# Designing a nanobody against a DUF2187 domain-containing protein

The surface this nanobody covers on its target, a DUF2187 domain-containing protein, combines a valine-rich patch, charged side chains and a strand with backbone groups available for hydrogen bonding. Every structure and outcome here comes from computer predictions of the complex, and none from measurement.

Target sequence: MTSETIVLGQKYVCHPIGIKNKVVGEVVGKLENCVIMSVEEYDRTDHLDILEKCGKVVAKYTDIFELSTVEQVFQSPTKLYTQAMVS

Starting nanobody: EVQLVESGGGVVQPGGSLRLSCAASGSTDNILRMAWYRQAPGKQRELVALIKGDGTTESADSVKGRFTISRVNAKDTVYLQMNSLRPEDTALYYCYMRKIEGDYEVHYWGQGTLVTVSS

Predicted complex (target, then binder):
């Protein structure tokens, strides 16, 4: 994303510098080449790294993504197979 | 992709207890939260309890002090301990997972396990 498309106080998916997994965070600051994010949700395996940064991370604009949600409706294994075969 | 399979539902008397389990299989990395939802006949699906990656939990006011969500050492299993069950807890209970796949947040739902509280 770009500085013009990112809104202070909005939530995004990002891959922070020095963090293994992508996280969901709120924009708390915009700099020339990066964004400061307050982390809201993250995988438990990143817990110590996020804690060490006091819940604040930095991401490049190219490593920030719209918070776009894809609903995956779990079906029984039989229904999933049927859907794949019919479609 | 992830499949969520609930178990532990059944028929129990008021004041009784049940423990629901949710087994997740597939790509269980980048999990943001796991939760239990329920839907009673003629009602909207509602959040019961959730657990985040930092280990914090939240519960609906209607179940606070009675239901506990937990995740023990296994990345792919969560539990719902239900105590002091009431007839209004009768519902289909769904496991839910929110995770990141690629650049997107993805929501997964289980098929549900039925809990019936009746005398």
């Amino acid at each position: 994303m770009t500085s013009e498309t990112i809104v202070l106080g909005q939530k995004y998916v990002c891959h922070p510098i020095g963090i293994k997994n992508k996280v969901v965070g709120e924009v708390v600051g915009k700099l020339e080449n990066c964004v400061i994010m307050s982390v809201e949700e993250y995988d438990r395996t990143d817990h110590l790294d996020i804690l060490e940064k006091c819940g604040k991370v930095v991401a490049k604009y190219t490593d920030i993504f719209e918070l776009s949600t894809v609903e995956q409706v779990f079906q029984s294994p039989t229904k999933l197979y049927t859907q794949a075969m019919v479609s | 992709e992830v499949q969520l399979v609930e178990s532990g539902g059944g028929v129990v008397q008021p004041g009784g207890s049940l423990r629901l389990s949710c087994a997740a299989s597939g790509s269980t990395d980048n999990i943001l939260r796991m939760a239990w939802y329920r839907q009673a006949p003629g009602k909207q699906r509602e959040l019961v309890a959730l657990i985040k990656g930092d280990g914090t939990t939240e519960s609906a006011d209607s179940v606070k002090g009675r239901f506990t969500i937990s995740r023990v050492n296994a990345k792919d299993t969560v539990y719902l301990q239900m105590n002091s069950l009431r007839p209004e807890d009768t519902a289909l209970y769904y496991c839910y997972m929110r995770k990141i796949e690629g650049d997107y947040e993805v929501h997964y739902w289980g098929q549900g396990t039925l809990v019936t509280v009746s005398s």

Numbering is sequential along each chain and follows no antibody scheme. At the start, the binder's CDR1 and CDR2 loops lie near target Glu41, Tyr42 and Asp43, while CDR3 crosses target Val13, Lys22 and Val23 and then follows the strand from Ser68 to Glu71. All mutations are in the binder and are made on the working design, the best so far, which is initially the starting nanobody.

## The valine patch and its charged neighbours

A design with L32F, G102N, D103Y and Y104N ranks worse than the start. Binder Phe32 adds contacts with target Lys22, Val23 and Val24, and binder Tyr103 reaches target Val13, Cys14 and His15. However, target Lys22 loses its salt bridge to binder Asp103 and its hydrogen bond to the Gly102 backbone. The wider packing may not repay the lost polar contacts.

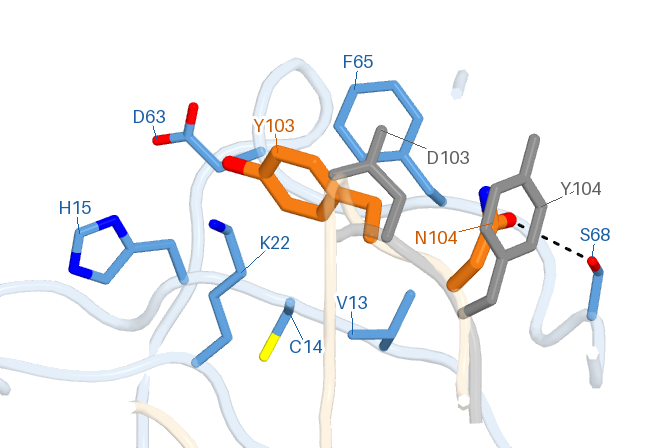
D103Y and Y104N, with old side chains in gray and new ones in orange, beside target Val13, His15, Lys22, Phe65 and Ser68 in blue. Throughout, dashed lines are the polar contacts of just the one model drawn; the text follows the consensus of the predictions, so the two can differ.

Combining I31H, R33Y, R98Y and D103L is predicted to bind far worse. This removes the salt bridges from binder Arg33 and Arg98 to target Glu41, and from binder Asp103 to target Lys22. No reliable pose emerges, so lost charge pairing is only a plausible cause.

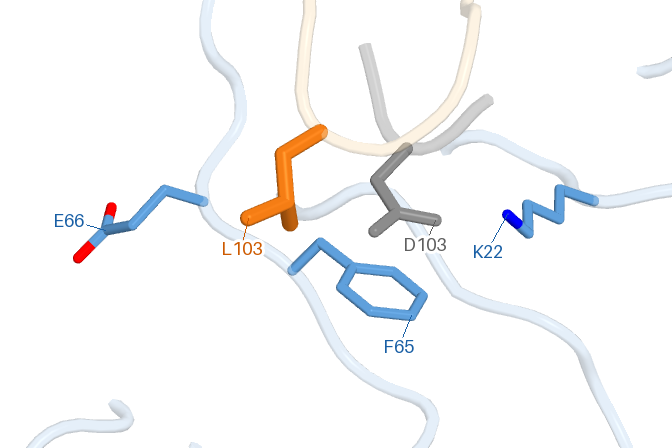
D103L, overlaid on the earlier pose, near target Lys22, Phe65 and Glu66.

With K52N, I100W, V106F and H107K, the nanobody underperforms badly in silico and cannot be placed with confidence. Binder Ile100 originally rests on target Val13, Lys22 and Val23, and binder Val106 and His107 lie along the target strand. Bulky aromatic rings may fit these sites poorly.

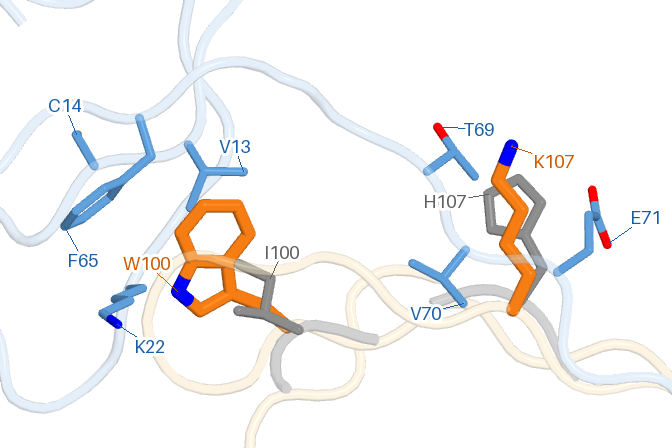
H107K and I100W on the earlier pose, with target Val13, Lys22, Thr69, Val70 and Glu71.

The pair R33H and I100E is expected to reduce affinity sharply. Histidine is shorter than arginine and mostly neutral, making it a poor partner for target Glu41, while glutamate would bring a charge onto the valine patch. The modelled complex is too uncertain to confirm either idea.

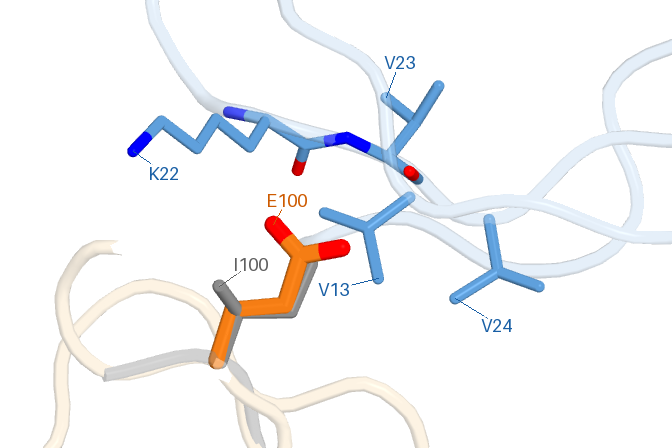
I100E on the earlier pose, beside target Val13, Lys22, Val23 and Val24.

Pairing I100E with D103M also ranks far worse, again without a dependable pose. Binder Arg33 is intact this time, which casts suspicion on the shared glutamate. Yet methionine cannot keep the salt bridge to target Lys22, so either mutation could contribute.

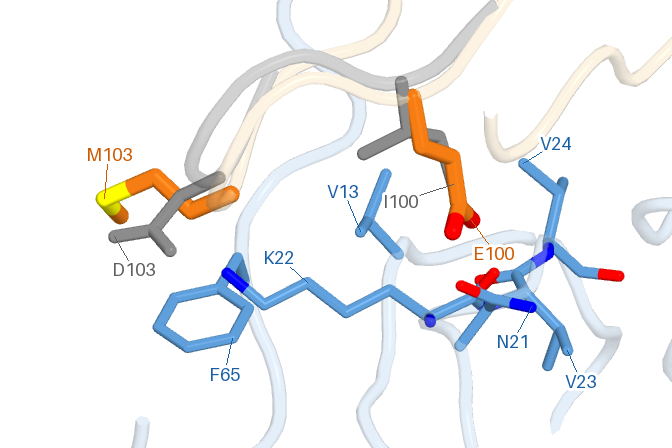
D103M and I100E on the earlier pose, near target Val13, Lys22, Val23 and Phe65.

N30H, I100R, Y104L and V106D together are predicted to bind much worse, and the binder's placement is unresolved. Charges replace both binder Ile100 on the valine patch and binder Val106 against target Val70. Burying a charge means stripping away its water, a cost that may matter at both sites.

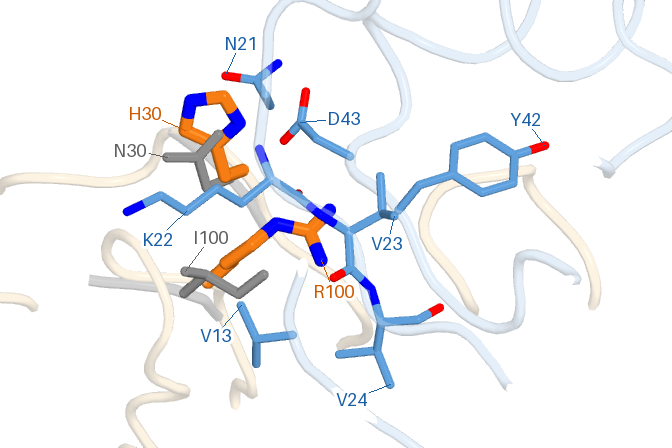
I100R and N30H on the earlier pose, with target Val13, Asn21, Lys22, Val23 and Asp43.

## Around target Tyr42 and along the strand

A design carrying G53S and E105V ranks better and becomes the working design. Binder Gly53 only grazes target Tyr42 and Arg44, whereas serine packs against both and hydrogen-bonds to the Tyr42 backbone. Valine at binder position 105 removes a negative charge close to target Glu41 and rests on target Leu67 and Glu71.

The pose shifts, and backbone hydrogen bonds to target Ser68 and Val70 are lost. The serine contacts, the relief of repulsion or both may outweigh that loss.

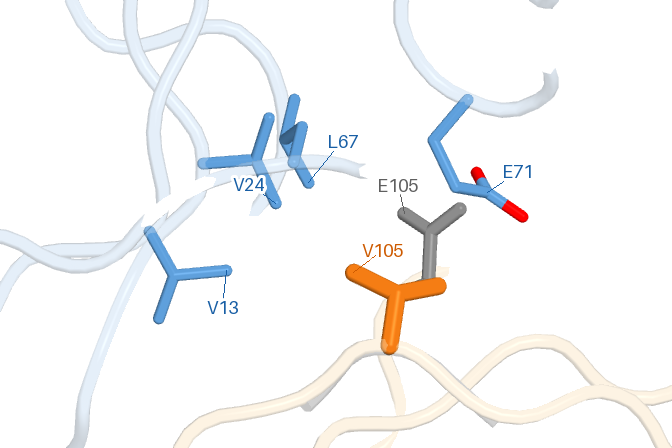
E105V, with the old binder overlaid on the new pose, among target Val13, Val24, Leu67 and Glu71.

On this new background, N30R, L32I, S53W and D54S are expected to reduce affinity greatly. Binder Trp53 loses the serine's hydrogen bond and only brushes the target, suggesting that the ring finds no room to settle. Binder Arg30 still meets target Asn21 but loses the backbone hydrogen bond to Asp43.

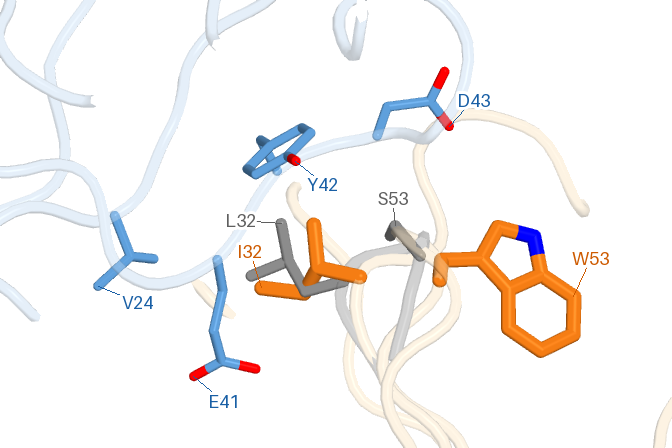
L32I and S53W near target Val24, Glu41, Tyr42 and Asp43.

D29H with S53D ranks far worse. Binder position 29 hardly contacts target Asp43 before or after. Binder Asp53 hydrogen-bonds to the backbone of target Arg44 but lets go of Tyr42, and binder Arg71 stops packing against target Arg44. An acid beside an arginine looks attractive, yet no salt bridge forms between them.

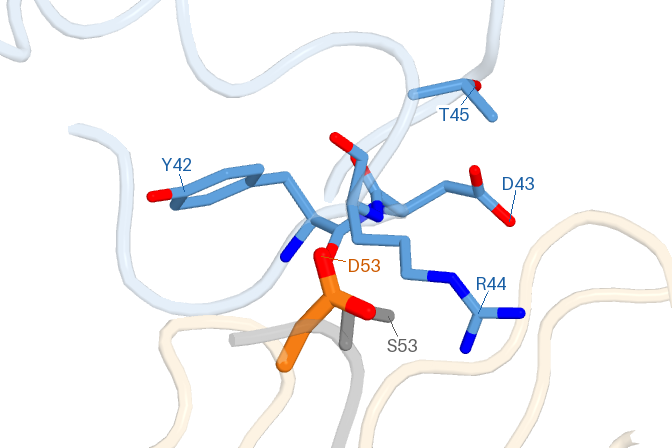
S53D beside target Tyr42, Asp43, Arg44 and Thr45.

After R33T, S53V, E58I and V105L, the design is predicted to bind far worse. Binder Thr33 offers target Glu41 a hydrogen bond in place of a salt bridge. Binder Val53 keeps the serine's packing but has no hydroxyl for the target Tyr42 backbone. These polar losses may outweigh the backbone pairing that binder Leu105 gains with target Ser68 and Val70.

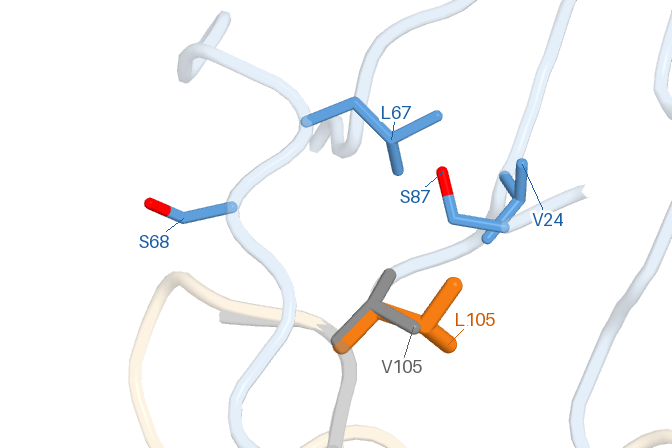
V105L near target Val24, Leu67 and Ser68.

## The rim around target Lys22 and Asp43

D29Y and G102Y leave the ranking essentially unchanged, and neither is carried forward. Binder Tyr29 merely skims target Asp43, as the aspartate does, and binder Tyr102 keeps the hydrogen bond to target Lys22. That bond uses the binder's backbone, which may explain why a large side chain can be tolerated.

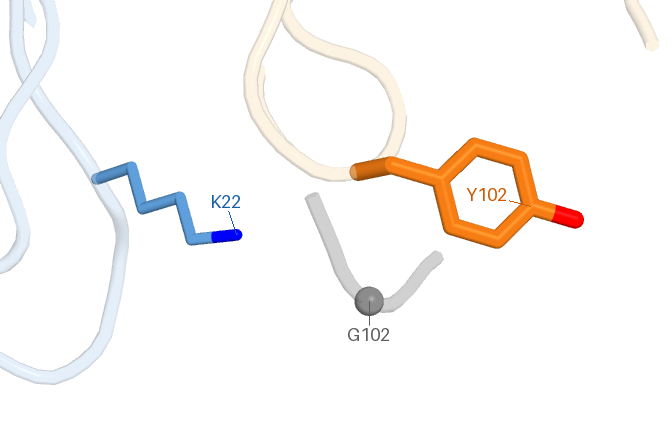
G102Y beside target Lys22.

The design with L32N, Y96L, D103V and Y108N underperforms in silico. Binder Asn32 still touches target Glu41 and Tyr42, though an amide is a less hydrophobic partner for the ring. Binder Val103 stays on target Phe65 but gives up the Lys22 salt bridge. These seem likelier causes than binder positions 96 and 108, which make little contact here.

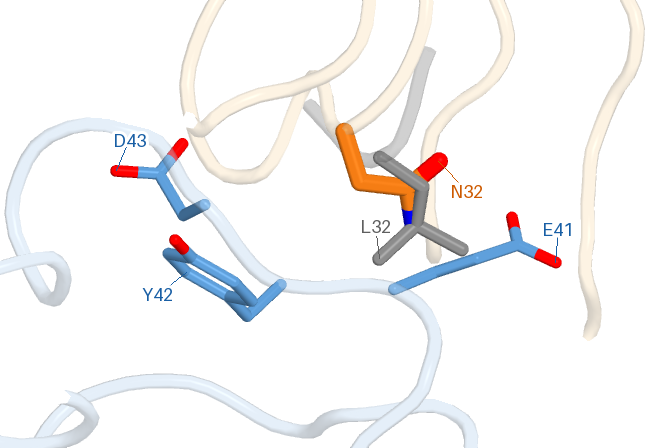
L32N near target Glu41, Tyr42 and Asp43.

Making L32I and D54E is expected to reduce affinity substantially. Binder Ile32 keeps the leucine's partners, and binder Glu54 packs more closely on target Tyr42 and His47. As the pose shifts, however, target Arg44 loses its contacts with the binder framework: packing with Arg71, a backbone hydrogen bond with Asn73 and a salt bridge with Asp76. Even conservative mutations may carry a cost elsewhere in the interface.

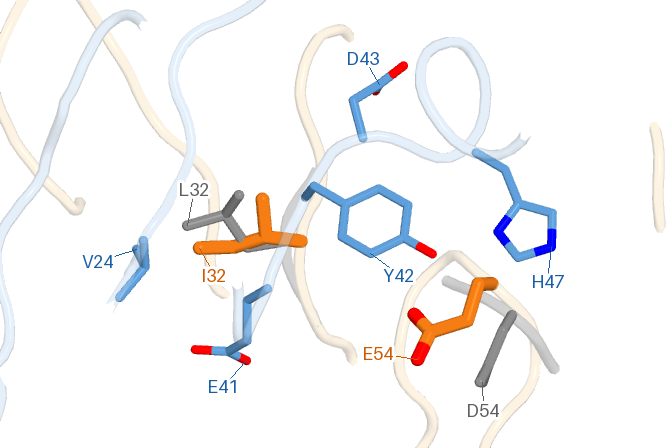
L32I and D54E with target Glu41, Tyr42, Asp43 and His47.

N30Q plus I100M ranks much worse. Binder Gln30 keeps its backbone hydrogen bond to target Asp43 but leaves Asn21, while binder Met100 touches the same residues as isoleucine. Flexible methionine may fit the patch less snugly, but the contacts do not explain so large a drop.

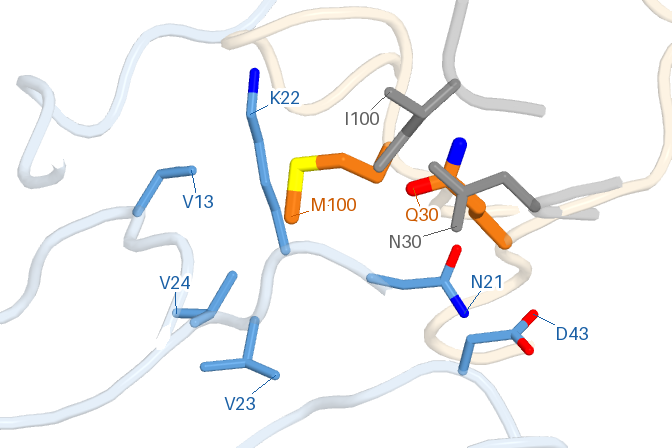
I100M and N30Q near target Val13, Asn21, Lys22, Val23 and Asp43.

With L32N, R33K, G102D and H107L, predicted binding is far worse. The nanobody adopts a different pose, in which its positions 32, 33 and 102 have no stable partners. Binder His107 contacts target Glu71 and Phe74, whereas its leucine replacement pairs backbones with target Tyr42 and Arg44. Those bonds reflect a rearranged complex and say little about leucine at the original site.

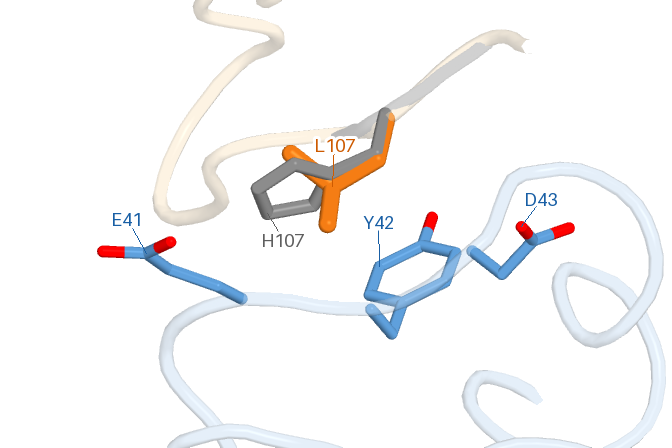
H107L, with the old binder overlaid on the new pose, near target Glu41, Tyr42 and Asp43.

## CDR3 against target Phe65 and the strand

The combination E58D, Y96H, G102Q and D103E is predicted to bind better, and it becomes the working design. Binder positions 58 and 96 lose faint contacts with target Thr78 and Phe74. Binder Gln102 keeps the backbone hydrogen bond to target Lys22, and binder Glu103 stays on target Phe65 without the Lys22 salt bridge.

In the shifted pose, binder Tyr104 meets target Ser68, and binder Val105 pairs with that residue's backbone and trades packing on target Leu67 for Thr69. Binder Arg33 loses its salt bridge to target Glu41. A better fit along the strand may help, but similar contacts appear in poorer designs, so the cause remains uncertain.

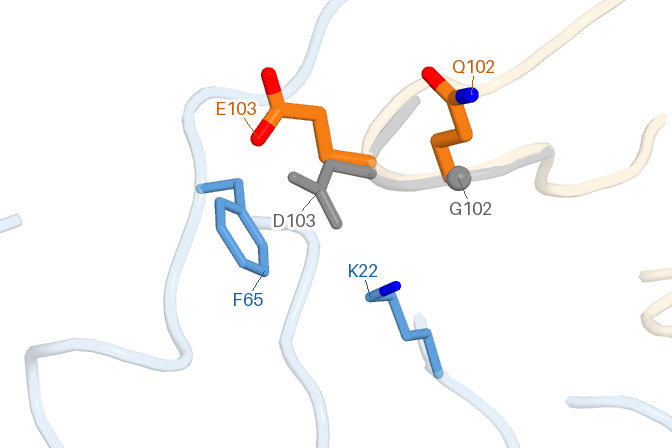
D103E and G102Q beside target Lys22 and Phe65.

Introducing R98D, Q102G, V105L and H107Q gives a design that ranks far worse. Binder Arg98 packs against target Glu41 and forms a salt bridge with it, whereas aspartate makes no lasting contact. Binder Gln107 preserves the backbone pairing but loses histidine's hydrogen bond to target Glu71. The charge reversal is a reasonable suspect, though it is not tested alone.

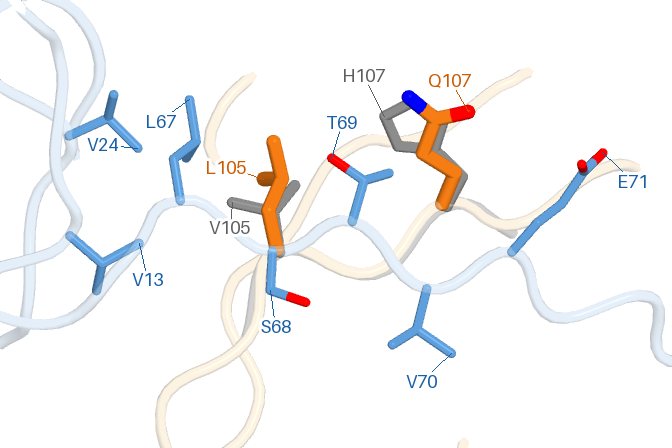
H107Q and V105L along target Leu67, Ser68, Thr69, Val70 and Glu71.

S53T, E103S, V105A and V106Y underperform severely in silico, with no trustworthy pose to inspect. Smaller residues at binder positions 103 and 105 could weaken packing on target Phe65 and Thr69. Larger ones at 53 and 106 could crowd target Tyr42 and Gln72.

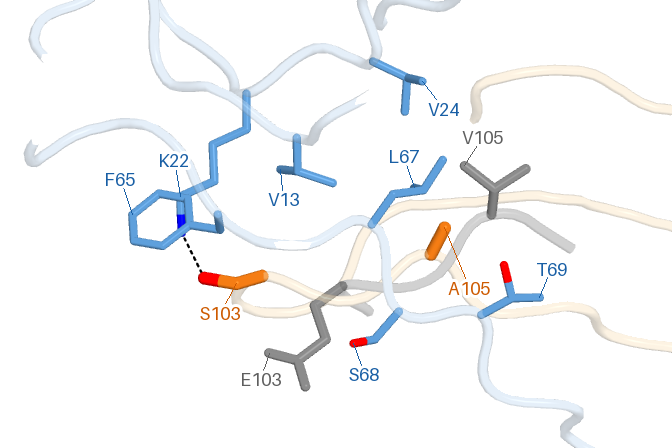
V105A and E103S on the earlier pose, near target Lys22, Phe65, Leu67, Ser68 and Thr69.

For L32G, Q102G, E103D and V105L, the expectation is much lower affinity. Binder Asp103 restores the salt bridge to target Lys22, but binder Gly32 has no side chain to lay against target Glu41 and Tyr42. Hydrogen bonds from binder Ile31 to target Asp43 and from binder His107 to target Glu71 also disappear. The recovered charge pair apparently cannot compensate.

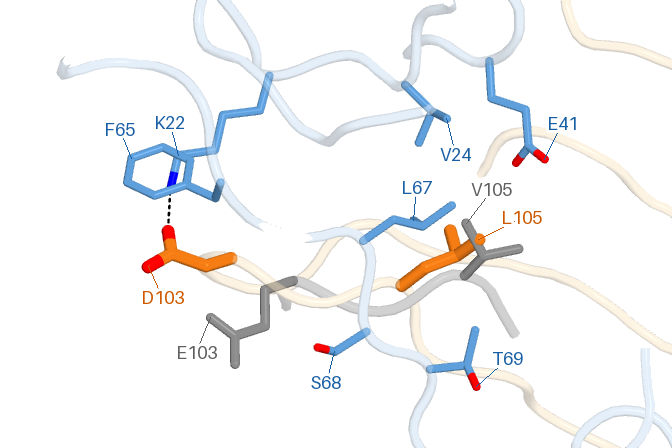
V105L and E103D near target Lys22, Phe65, Leu67, Ser68 and Thr69.

## The whole interface

The best design overall carries G53S, E58D, Y96H, G102Q, D103E and E105V. It ranks far better than the start, and its interface is predicted with confidence.

Final nanobody: EVQLVESGGGVVQPGGSLRLSCAASGSTDNILRMAWYRQAPGKQRELVALIKSDGTTDSADSVKGRFTISRVNAKDTVYLQMNSLRPEDTALYYCHMRKIEQEYVVHYWGQGTLVTVSS

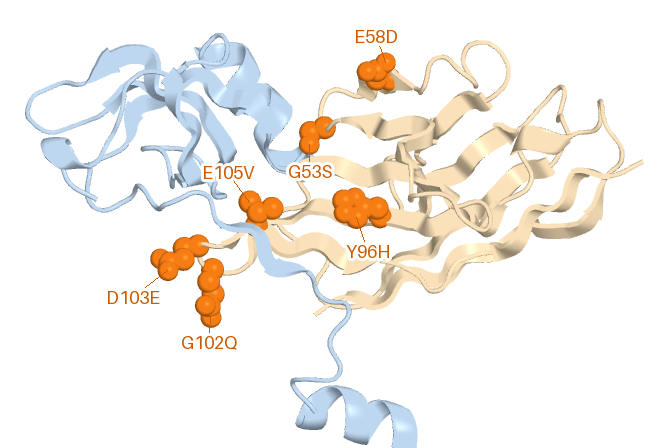
The final complex, with the target in pale blue, the binder in pale orange and side chains that differ from the start as orange spheres.

Because the mutations always come in groups, the preferences at individual positions are inferences. On the valine patch, the predictions favor a branched hydrophobic side chain, binder Ile100. Designs with charged residues, tryptophan or methionine there all rank far worse.

Around target Glu41 to Arg44, they favor binder Leu32 for packing, Arg98 for a salt bridge and Ser53 for a small hydroxyl that reaches the target backbone. Binder Asn30 and the framework contacts with target Arg44 also look worth preserving. So does binder Arg33: its salt bridge is absent from the final model, but every design replacing it ranks far worse.

Along the target strand, the predictions favor backbone pairing through a compact, uncharged binder Val105 and through His107, which also hydrogen-bonds to target Glu71, with Val106 kept between them. Binder position 103 fares best as an acid resting on target Phe65, while position 102 can accommodate glycine, tyrosine or glutamine with its backbone bond to target Lys22 intact.

In the binder, the predictions argue against charge at position 100, anything larger than serine at 53, replacing Leu32 or Arg98, and accepting extra packing at the expense of the polar contacts around target Tyr42 and Arg44.